# Fitting an antibody to Cadherin-17

How does a binder grip a surface where charged and greasy side chains sit side by side? This site on a cadherin domain of human Cadherin-17 mixes aspartates, a lysine and a histidine with valines and a phenylalanine. Covering the nonpolar groups is generally favorable, but it can also strip water from the charges beside them.

The target sequence: SQHVFQAKVSEDVAIGTKVGNVTAKDPEGLDISYSLRGDTRGWLKIDHVTGEIFSVAPLDREAGSPYRVQVVATEVGGSSLSSVSEFHLILMDVNDNPPRL

The starting antibody Fv: VH: QVQLVQSGAEVKKPGASVKVSCKAFGYTFTDYDMHWVRQAPGQGLEWVGWINIEYGNTNYAQKFQGRVTMTRDTSISTAYMELSRLRSDDTAVYYCARESPTASAFDIWGQGTMVTVSS VL: DIQMTQSPSSVSASVGDRVTIACRASESVLRRLNWYQQRPGKAPQLLIYARKYLESGVPSRFSGSGSGTDFTLTINSLQPEDFATYYCQQLDLFQGTFGGGTKLEIK

The predicted pose of the binder on its target:
């Protein structure tokens, strides 16, 4: 069955911040490679081994929230069999009060 | 066939800049990230950085931060690497390489561009 | 930054020999380890990805193993066309670090 992964992050997270994680298992125990599909806007990359999703550019809540991409989990090394899940990123409008010293 | 074809050899003086091009054939250019790798004569491979072809954001090895700029023109399926303030130790063959997202490896390489920096 | 150390730096072997090349990462890279072959005067070519999977067209005499920090490339029954330099590579979202290379010379 299809699964939807969801995460909430502040739109002002630092570049390189983990914003989510997707995990799949292969019934035969084969290695799984993760990739993103759809309009990532250049905001996100996924670690092909762990399924961890990272910001790689500034996020912008005004460009749309929830932001939706697909995660593709593909068997490594032959069949290219794959499954697809959705990842929904909800961008939080942080209270950006300047720090008080 | 899937291939990357790079611009020709360049000879430069110290302090100049060089811009190497890498034209993609036989695949959807915007679906794959591009990396640049160099190899000084008789030496090993050294990663320079990468560019997201679709959106243009980049990440450079620390050694090259501030001197390298990677760009692309998606209308002609061409990636570029520009290296400024050249030094003699920048003499190397410069390769572009496509990253396969499923293998997370460089599955297609350009033929290389020799850049010679000499006084 | 992750450092990749290959050993040996060079090896001489005869046709038919079994050759093993080692690659060590300064910290765990899980299975993020690739091997490339570079023949003299040519661009590198992908040989093995994700520590052990052969790229299309690569002969079965090549194999890769390991995980974490310690990886090996094995060539069984060495052929004349295997004379080349071999590089391991760790590739993640932030860097693509190569080992120093192993030059394989045919006796």
């Amino acid at each position: 069955s299809q699964h939807v992964f969801q995460a909430k992050v502040s739109e002002d997270v630092a570049i390189g911040t983990k914003v989510g994680n997707v995990t799949a298992k292969d019934p035969e125990g084969l290695d799984i490679s993760y990739s993103l599909r759809g309009d990532t806007r250049g905001w996100l990359k996924i670690d092909h081994v762990t399924g961890e999703i990272f910001s790689v550019a500034p996020l912008d809540r005004e460009a749309g929230s929830p932001y939706r991409v697909q995660v593709v989990a593909t068997e490594v090394g032959g069949s290219s069999l794959s499954s697809v899940s959705e990842f929904h990123l909800i961008l939080m409008d942080v209270n950006d009060n300047p720090p008080r010293l | 066939q899937v291939q990357l074809v790079q611009s020709g050899a360049e000879v430069k003086k110290p302090g100049a800049s060089v811009k190497v091009s890498c034209k993609a054939f036989g695949y959807t250019f915007t679906d794959y990230d591009m990396h640049w790798v160099r190899q000084a004569p008789g030496q090993g491979l050294e990663w320079v950085g990468w560019i997201n072809i679709e959106y243009g954001n980049t990440n450079y090895a620390q050694k090259f931060q501030g001197r390298v700029t990677m760009t692309r023109d998606t209308s002609i399926s061409t990636a570029y690497m520009e290296l400024s303030r050249l030094r003699s130790d920048d003499t190397a063959v410069y390769y572009c390489a496509r990253e396969s997202p499923t293998a997370s490896a460089f599955d297609i390489w350009g033929q290389g561009t020799m850049v010679t920096v000499s006084s | 930054d992750i450092q990749m150390t290959q050993s040996p730096s060079s090896v001489s072997a005869s046709v038919g020999d079994r050759v093993t090349i080692a690659c060590r990462a300064s910290e765990s890279v899980l299975r993020r380890l690739n091997w490339y072959q570079q023949r003299p005067g040519k661009a590198p070519q992908l040989l093995i990805y994700a520590r052990k999977y052969l790229e299309s067209g690569v002969p079965s005499r090549f194999s890769g193993s390991g995980s974490g920090t310690d990886f090996t490339l094995t060539i069984n029954s060495l052929q004349p066309e295997d004379f080349a330099t071999y590089y391991c590579q760790q590739l993640d979202l932030f860097q693509g670090t190569f080992g120093g290379g192993t030059k394989l010379e045919i006796k």

Every structure and every effect on binding described here is computed rather than measured. Numbering runs sequentially along each chain and follows no antibody scheme. Antibody residues are marked heavy or light, and all others belong to the target. Each design is made from the running best and compared with it.

## The charged strand and its flanking loops

Light R32, in CDR-L1, forms a salt bridge with target D47 and rests against V49. Can the lysine of light R32K do the same job?

Prediction: The design ranks about the same, so the start remains the running best. Lysine keeps both contacts and also meets H48, while heavy N57 settles against target G42. Either positive side chain appears to suit D47.

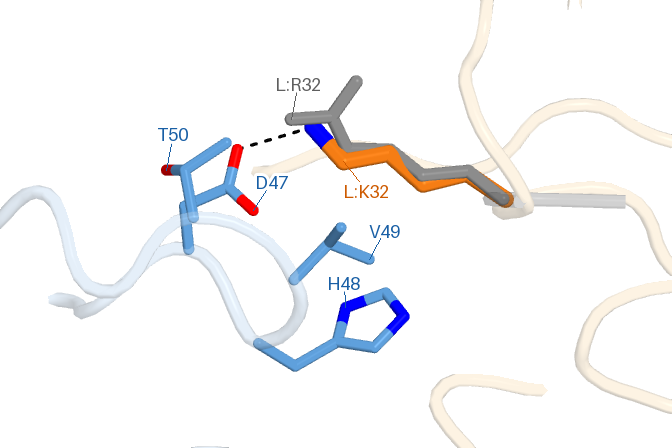
Light R32K beside target D47, H48 and V49, with the old side chain gray, the new one orange and the target's residues blue. In every panel, a dashed line is a polar contact in that particular model; only those that persist from model to model count as bonds in the text.

Heavy D33 pairs with target K45, heavy Y55 hydrogen-bonds to D39 and lies along T40 to G42, and light L93 covers K45 to D47 and F54. What follows from heavy D33E/Y55M with light L93F?

Prediction: The combination ranks worse and is dropped. The antibody cannot be placed reliably, so its new contacts are unknown. Lost tyrosine hydrogen bonds or crowding by phenylalanine could contribute.

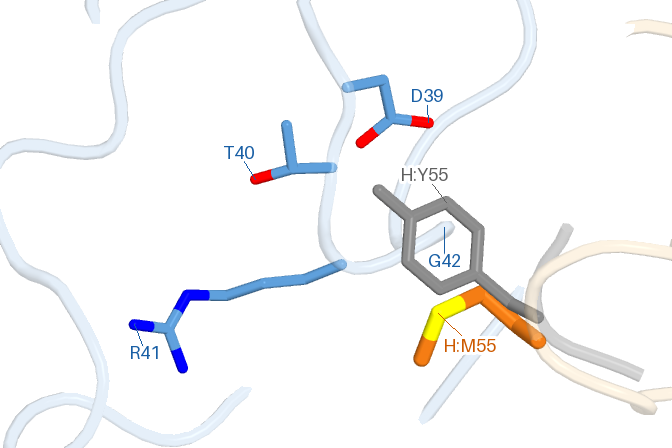
Heavy Y55M with target D39, T40, R41 and G42.

Light R31 touches target D31 and V49 and hydrogen-bonds to the I32 backbone. Light R32 pairs with D47, while light A50 has no steady partner. How does light R31S/R32M/A50G fare?

Prediction: It is predicted to diminish binding greatly, and no trustworthy arrangement of the complex emerges. Removing two positive charges beside target aspartates is a plausible cause, though the glycine could also loosen CDR-L2.

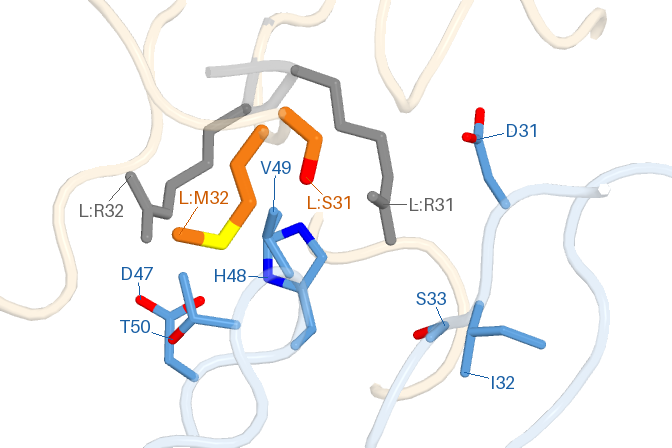
Light R31S/R32M overlaid on the earlier design's pose, near target D31, I32, D47 and V49.

What if light R31 alone changes, with light R31W exchanging its charge and its bond to the target I32 backbone for a broad ring?

Prediction: Modelled binding is essentially unchanged, and arginine stays. Tryptophan lies against I32, H48 and V49, so its packing may make up for the lost hydrogen bond.

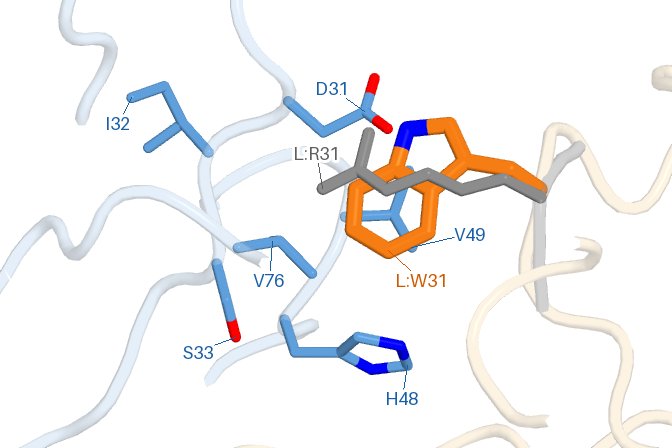
Light R31W among target D31, I32, H48 and V49.

In CDR-H3, the backbone of heavy T102 hydrogen-bonds to target S33, and heavy S104 bonds to H48. What happens when heavy T102S/S104Y joins light R31F, at the position facing D31 and V49?

Prediction: The design ranks level with the running best and is not adopted. The new serine only grazes S33, tyrosine leans on H48, and phenylalanine covers D31 and V49. Aromatic packing may again offset missing hydrogen bonds.

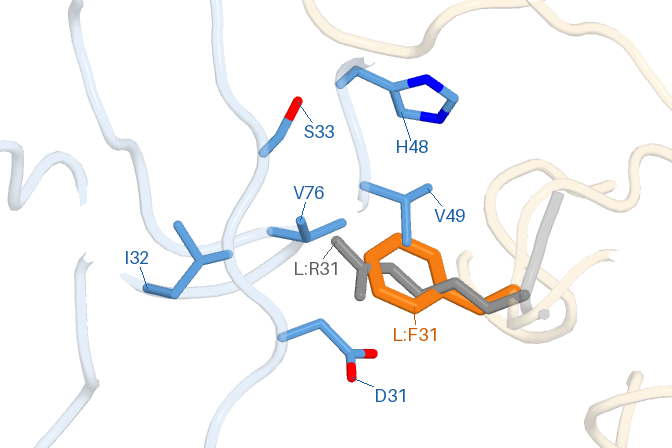
Light R31F near target D31, I32 and V49.

## CDR-L3 and the center of the site

Light L93 sits against target K45, I46, D47 and F54. How does the shorter side chain of light L93V compare?

Prediction: It ranks better and becomes the running best. Valine gives up I46 but keeps the other partners. Elsewhere, light R31 gains a salt bridge with target D31 and heavy Y55 loses its packing against T40, suggesting that the smaller residue lets the antibody settle differently.

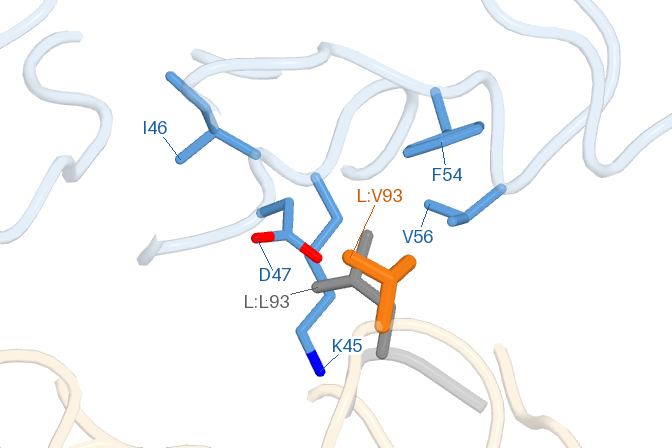
Light L93V facing target K45, I46, D47 and F54.

## CDR-H2 and the light-chain loops

Heavy Y55 bonds to target D39 and touches R41 and G42, heavy N57 bonds to the G42 backbone, and light L30 meets V49. What comes of heavy Y55F/N57L with light L30A?

Prediction: This ranks far worse, with no dependable placement. Both heavy replacements remove hydrogen-bonding groups and alanine offers V49 less surface, so any of them might be responsible.

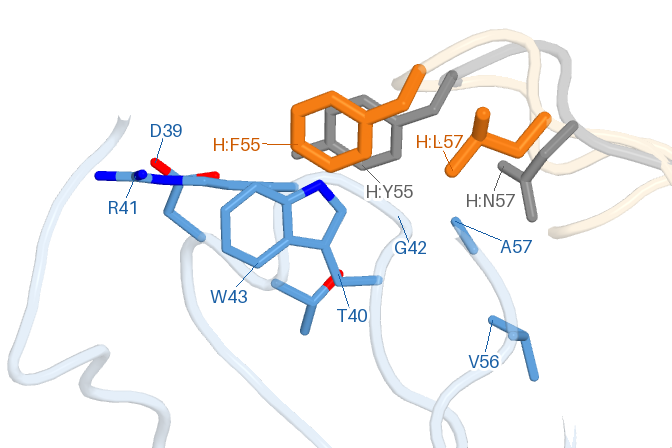
Heavy Y55F/N57L near target D39, R41, G42 and V56.

Light R32 now bridges to target D47 and contacts H48 and V49. What does trimming it with light R32A do?

Prediction: The replacement is predicted to impair binding. Alanine scarcely reaches V49, and the D47 salt bridge is gone. Light R31 also loses its bridge to D31, and heavy S104 its bond to H48. New hydrogen bonds, from heavy Y55 to the T40 backbone and heavy E99 to H48, apparently fail to compensate. Since lysine is tolerated here, a long positive side chain seems to matter.

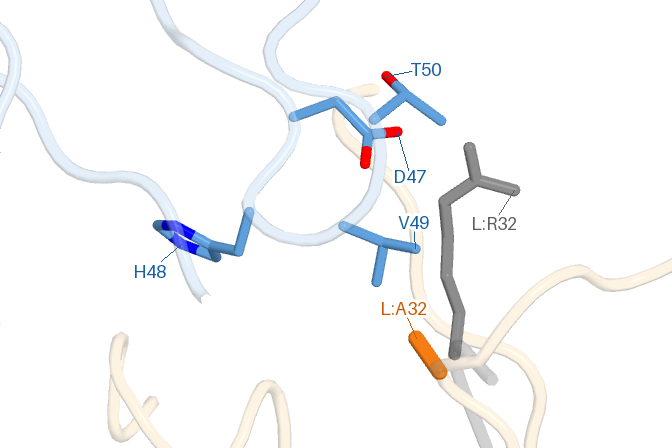
Light R32A opposite target D47, H48 and V49.

Light R31 and light Y53 both engage target D31, the tyrosine also covering V76 and G77, while heavy S104 bonds to H48. Where does heavy S104T with light R31N/Y53N rank?

Prediction: It ranks worse. Threonine preserves the H48 contacts, but light N31 retains only V49 and light N53 only V76. Abandoning target D31 is a likely cost, although neither asparagine is tested alone.

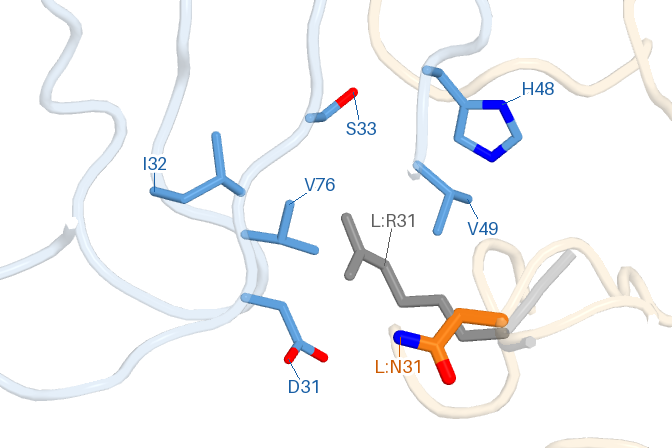
Light R31N with target D31, I32, V49 and V76.

Heavy N52 brushes target G42, heavy Y55 bonds to D39 beside R41, and light V93 contacts K45, D47 and F54. What should we expect from heavy N52S/Y55R with light V93T?

Prediction: Computed binding is sharply diminished, and the geometry is too uncertain to read. The new arginine might be repelled by R41, or threonine's hydroxyl might sit poorly against F54.

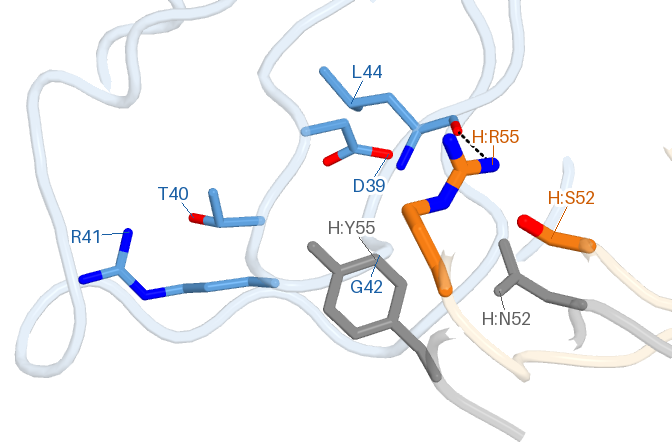
Heavy N52S/Y55R by target D39, R41, G42 and L44.

## Around target K45

Heavy D33, in CDR-H1, forms a salt bridge with target K45. What happens when heavy D33Y puts a neutral ring there?

Prediction: The replacement is predicted to boost binding and joins light L93V in the running best. Tyrosine lies against K45, and heavy N57 gains a hydrogen bond to the target V56 backbone. Lysine has a long hydrocarbon stem, and covering it may be worth more than an ion pair that must compete with water.

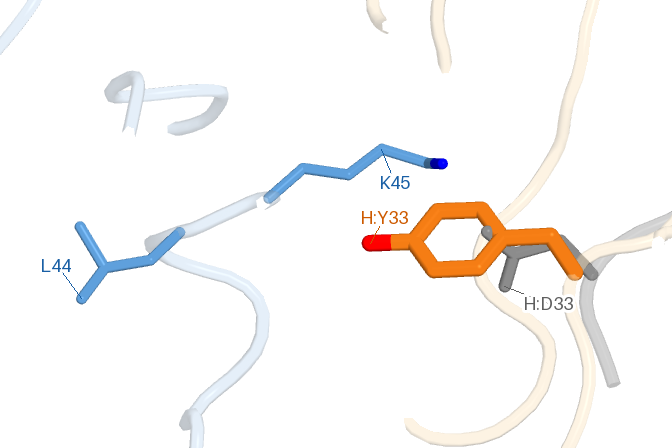
Heavy D33Y next to target L44 and K45.

Heavy I53, in CDR-H2, makes no lasting contact with the target. Does heavy I53A matter?

Prediction: The ranking hardly moves, and the running best stands. Alanine finds no partner either, which suggests that this side chain contributes little to the interface.

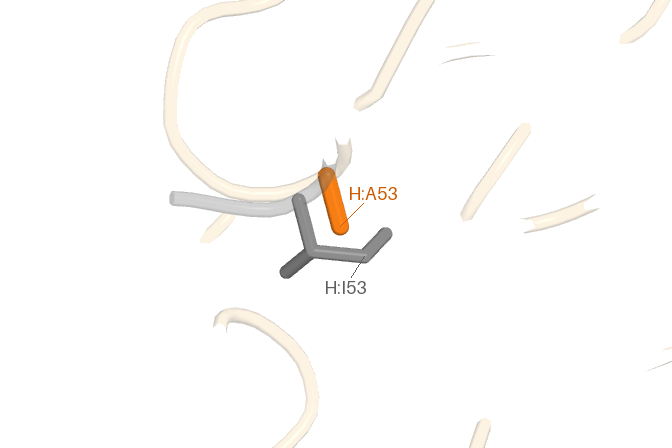
Heavy I53A, with no target residue close enough to be drawn.

Heavy Y33 and light V93 both touch target K45, while light F94 rests on G16, F54 and V56. How does heavy Y33Q with light V93H/F94M perform?

Prediction: It ranks much worse and cannot be positioned with confidence. Losing the tyrosine and phenylalanine rings while putting a larger, polar residue in place of valine probably disrupts the central packing, though the effects cannot be separated.

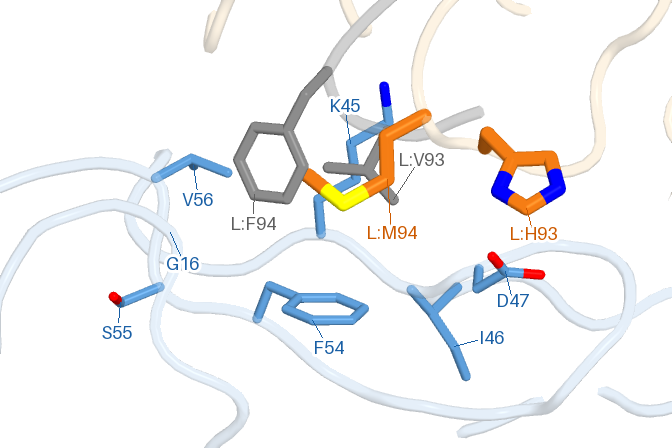
Light V93H/F94M with target G16, K45, D47, F54 and V56.

## The heavy-chain rim

Heavy Y55 bonds to target D39 and lies against R41 and G42. Heavy P101 skims S33, Y34 and H48, and heavy I53 has no steady contact. What is the effect of heavy I53A/Y55A/P101K?

Prediction: The set is predicted to improve binding, and all three replacements are carried forward. Heavy A55 only brushes T40 to G42, and heavy K101 lightly meets S33, S35, L36 and H48. Heavy Y33 gains a hydrogen bond to the target L44 backbone, perhaps because a less bulky CDR-H2 permits a shift. Heavy I53A is neutral alone, which points toward the other replacements without distinguishing between them.

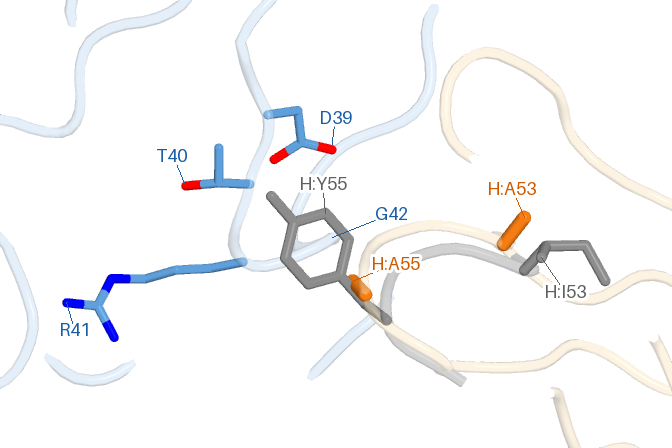
Heavy I53A/Y55A with target D39, T40, R41 and G42.

## Around target D47, H48 and V49

Light R31 engages target D31, I32 and V49. Heavy N52 makes glancing contact with D39 and G42, as does framework residue light Y49 with V76 and G77. What does heavy N52R with light R31V/Y49N bring?

Prediction: The design ranks worse. Heavy R52 gains a salt bridge and a backbone hydrogen bond with D39 and rests on G42. However, light V31 keeps only target V49, light N49 has no steady partner, and heavy S104 slips off H48. Those losses seem to outweigh the new ion pair.

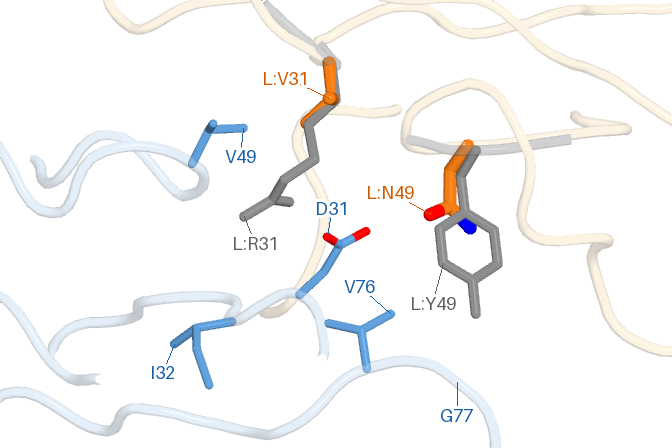
Light R31V/Y49N near target D31, V49, V76 and G77.

Light L30 and light R31 flank target V49, the arginine also pairing with D31, and light V93 spans K45, D47 and F54. How does light L30G/R31Y/V93A compare?

Prediction: It is predicted to diminish binding. Glycine loses contact, tyrosine holds only V49 and alanine only K45, although the backbone of heavy S100 gains a bond to H48. Thinner packing and the lost D31 salt bridge are likely contributors.

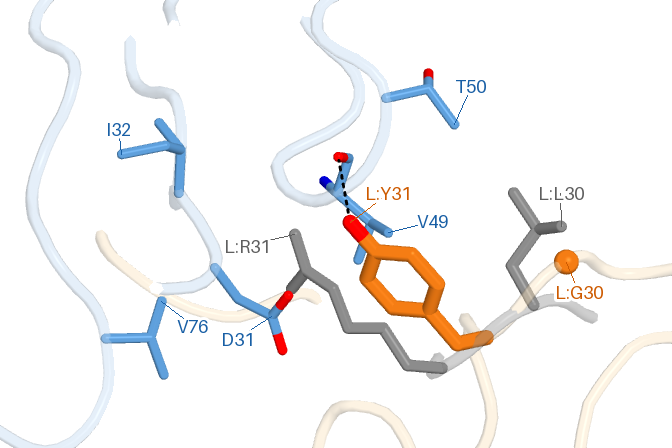
Light L30G/R31Y beside target D31, I32 and V49.

Heavy N52 sits loosely by target D39 and G42, heavy S104 touches H48, and light R32 pairs with D47. What results from heavy N52D/S104N with light R32K?

Prediction: Modelled binding is impaired, even though heavy N104 bonds to D47 and the H48 backbone and lysine keeps the salt bridge. Heavy D52 just reaches T40 and G42. The contacts do not explain the result, though placing an acid near D39 may be unfavorable.

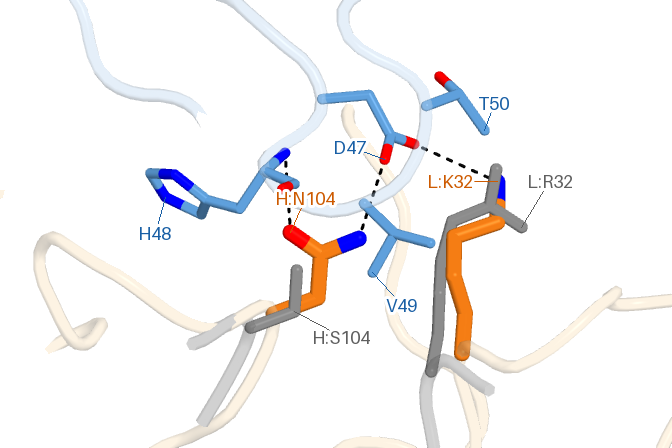
Light R32K and heavy S104N around target D47, H48 and V49.

Heavy Y32 and heavy A105 have no consistent target contact, and light D92 only grazes target D47. What about heavy Y32H/A105S with light D92N?

Prediction: The design ranks about the same and is not kept. The new residues remain as peripheral as the old, which probably explains the tolerance, although light F94 loses touch with V56.

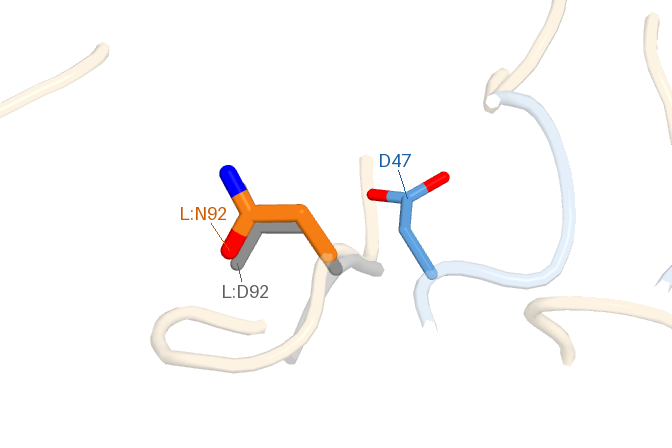
Light D92N near target D47.

## The whole interface

The overall best carries heavy D33Y/I53A/Y55A/P101K and light L93V. It ranks far better than the start, and its interface is predicted with confidence.

Its sequence: VH: QVQLVQSGAEVKKPGASVKVSCKAFGYTFTDYYMHWVRQAPGQGLEWVGWINAEAGNTNYAQKFQGRVTMTRDTSISTAYMELSRLRSDDTAVYYCARESKTASAFDIWGQGTMVTVSS VL: DIQMTQSPSSVSASVGDRVTIACRASESVLRRLNWYQQRPGKAPQLLIYARKYLESGVPSRFSGSGSGTDFTLTINSLQPEDFATYYCQQLDVFQGTFGGGTKLEIK

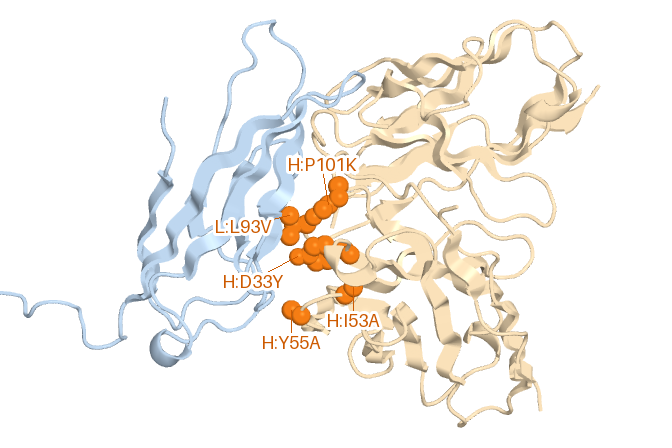
The final complex, with the target pale blue, the antibody pale orange and side chains that differ from the start as orange spheres.

At the center of this site, the predictions favor close packing around target K45 and F54. Tyrosine at heavy 33 and valine at light 93 each rank better as single replacements, and they sit alongside the rings of heavy W50 and light F94. K45 still has a charge partner in heavy E99, which also hydrogen-bonds to H48.

Along the light chain, the predictions favor arginine or lysine at light 32, facing target D47. Light 31 accepts arginine or, at least in the starting background, a large aromatic residue. Light L30 against V49, light Y53 against D31, V76 and G77, and heavy N57 against the G42 backbone seem worth keeping, though that evidence comes from combined replacements. Heavy 55 can be small, at least alongside heavy A53 and heavy K101.

The predictions argue against removing the positive charge beside D47, withdrawing both partners of target D31, or changing several central packing residues together. An extra salt bridge or hydrogen bond does not by itself ensure better predicted binding.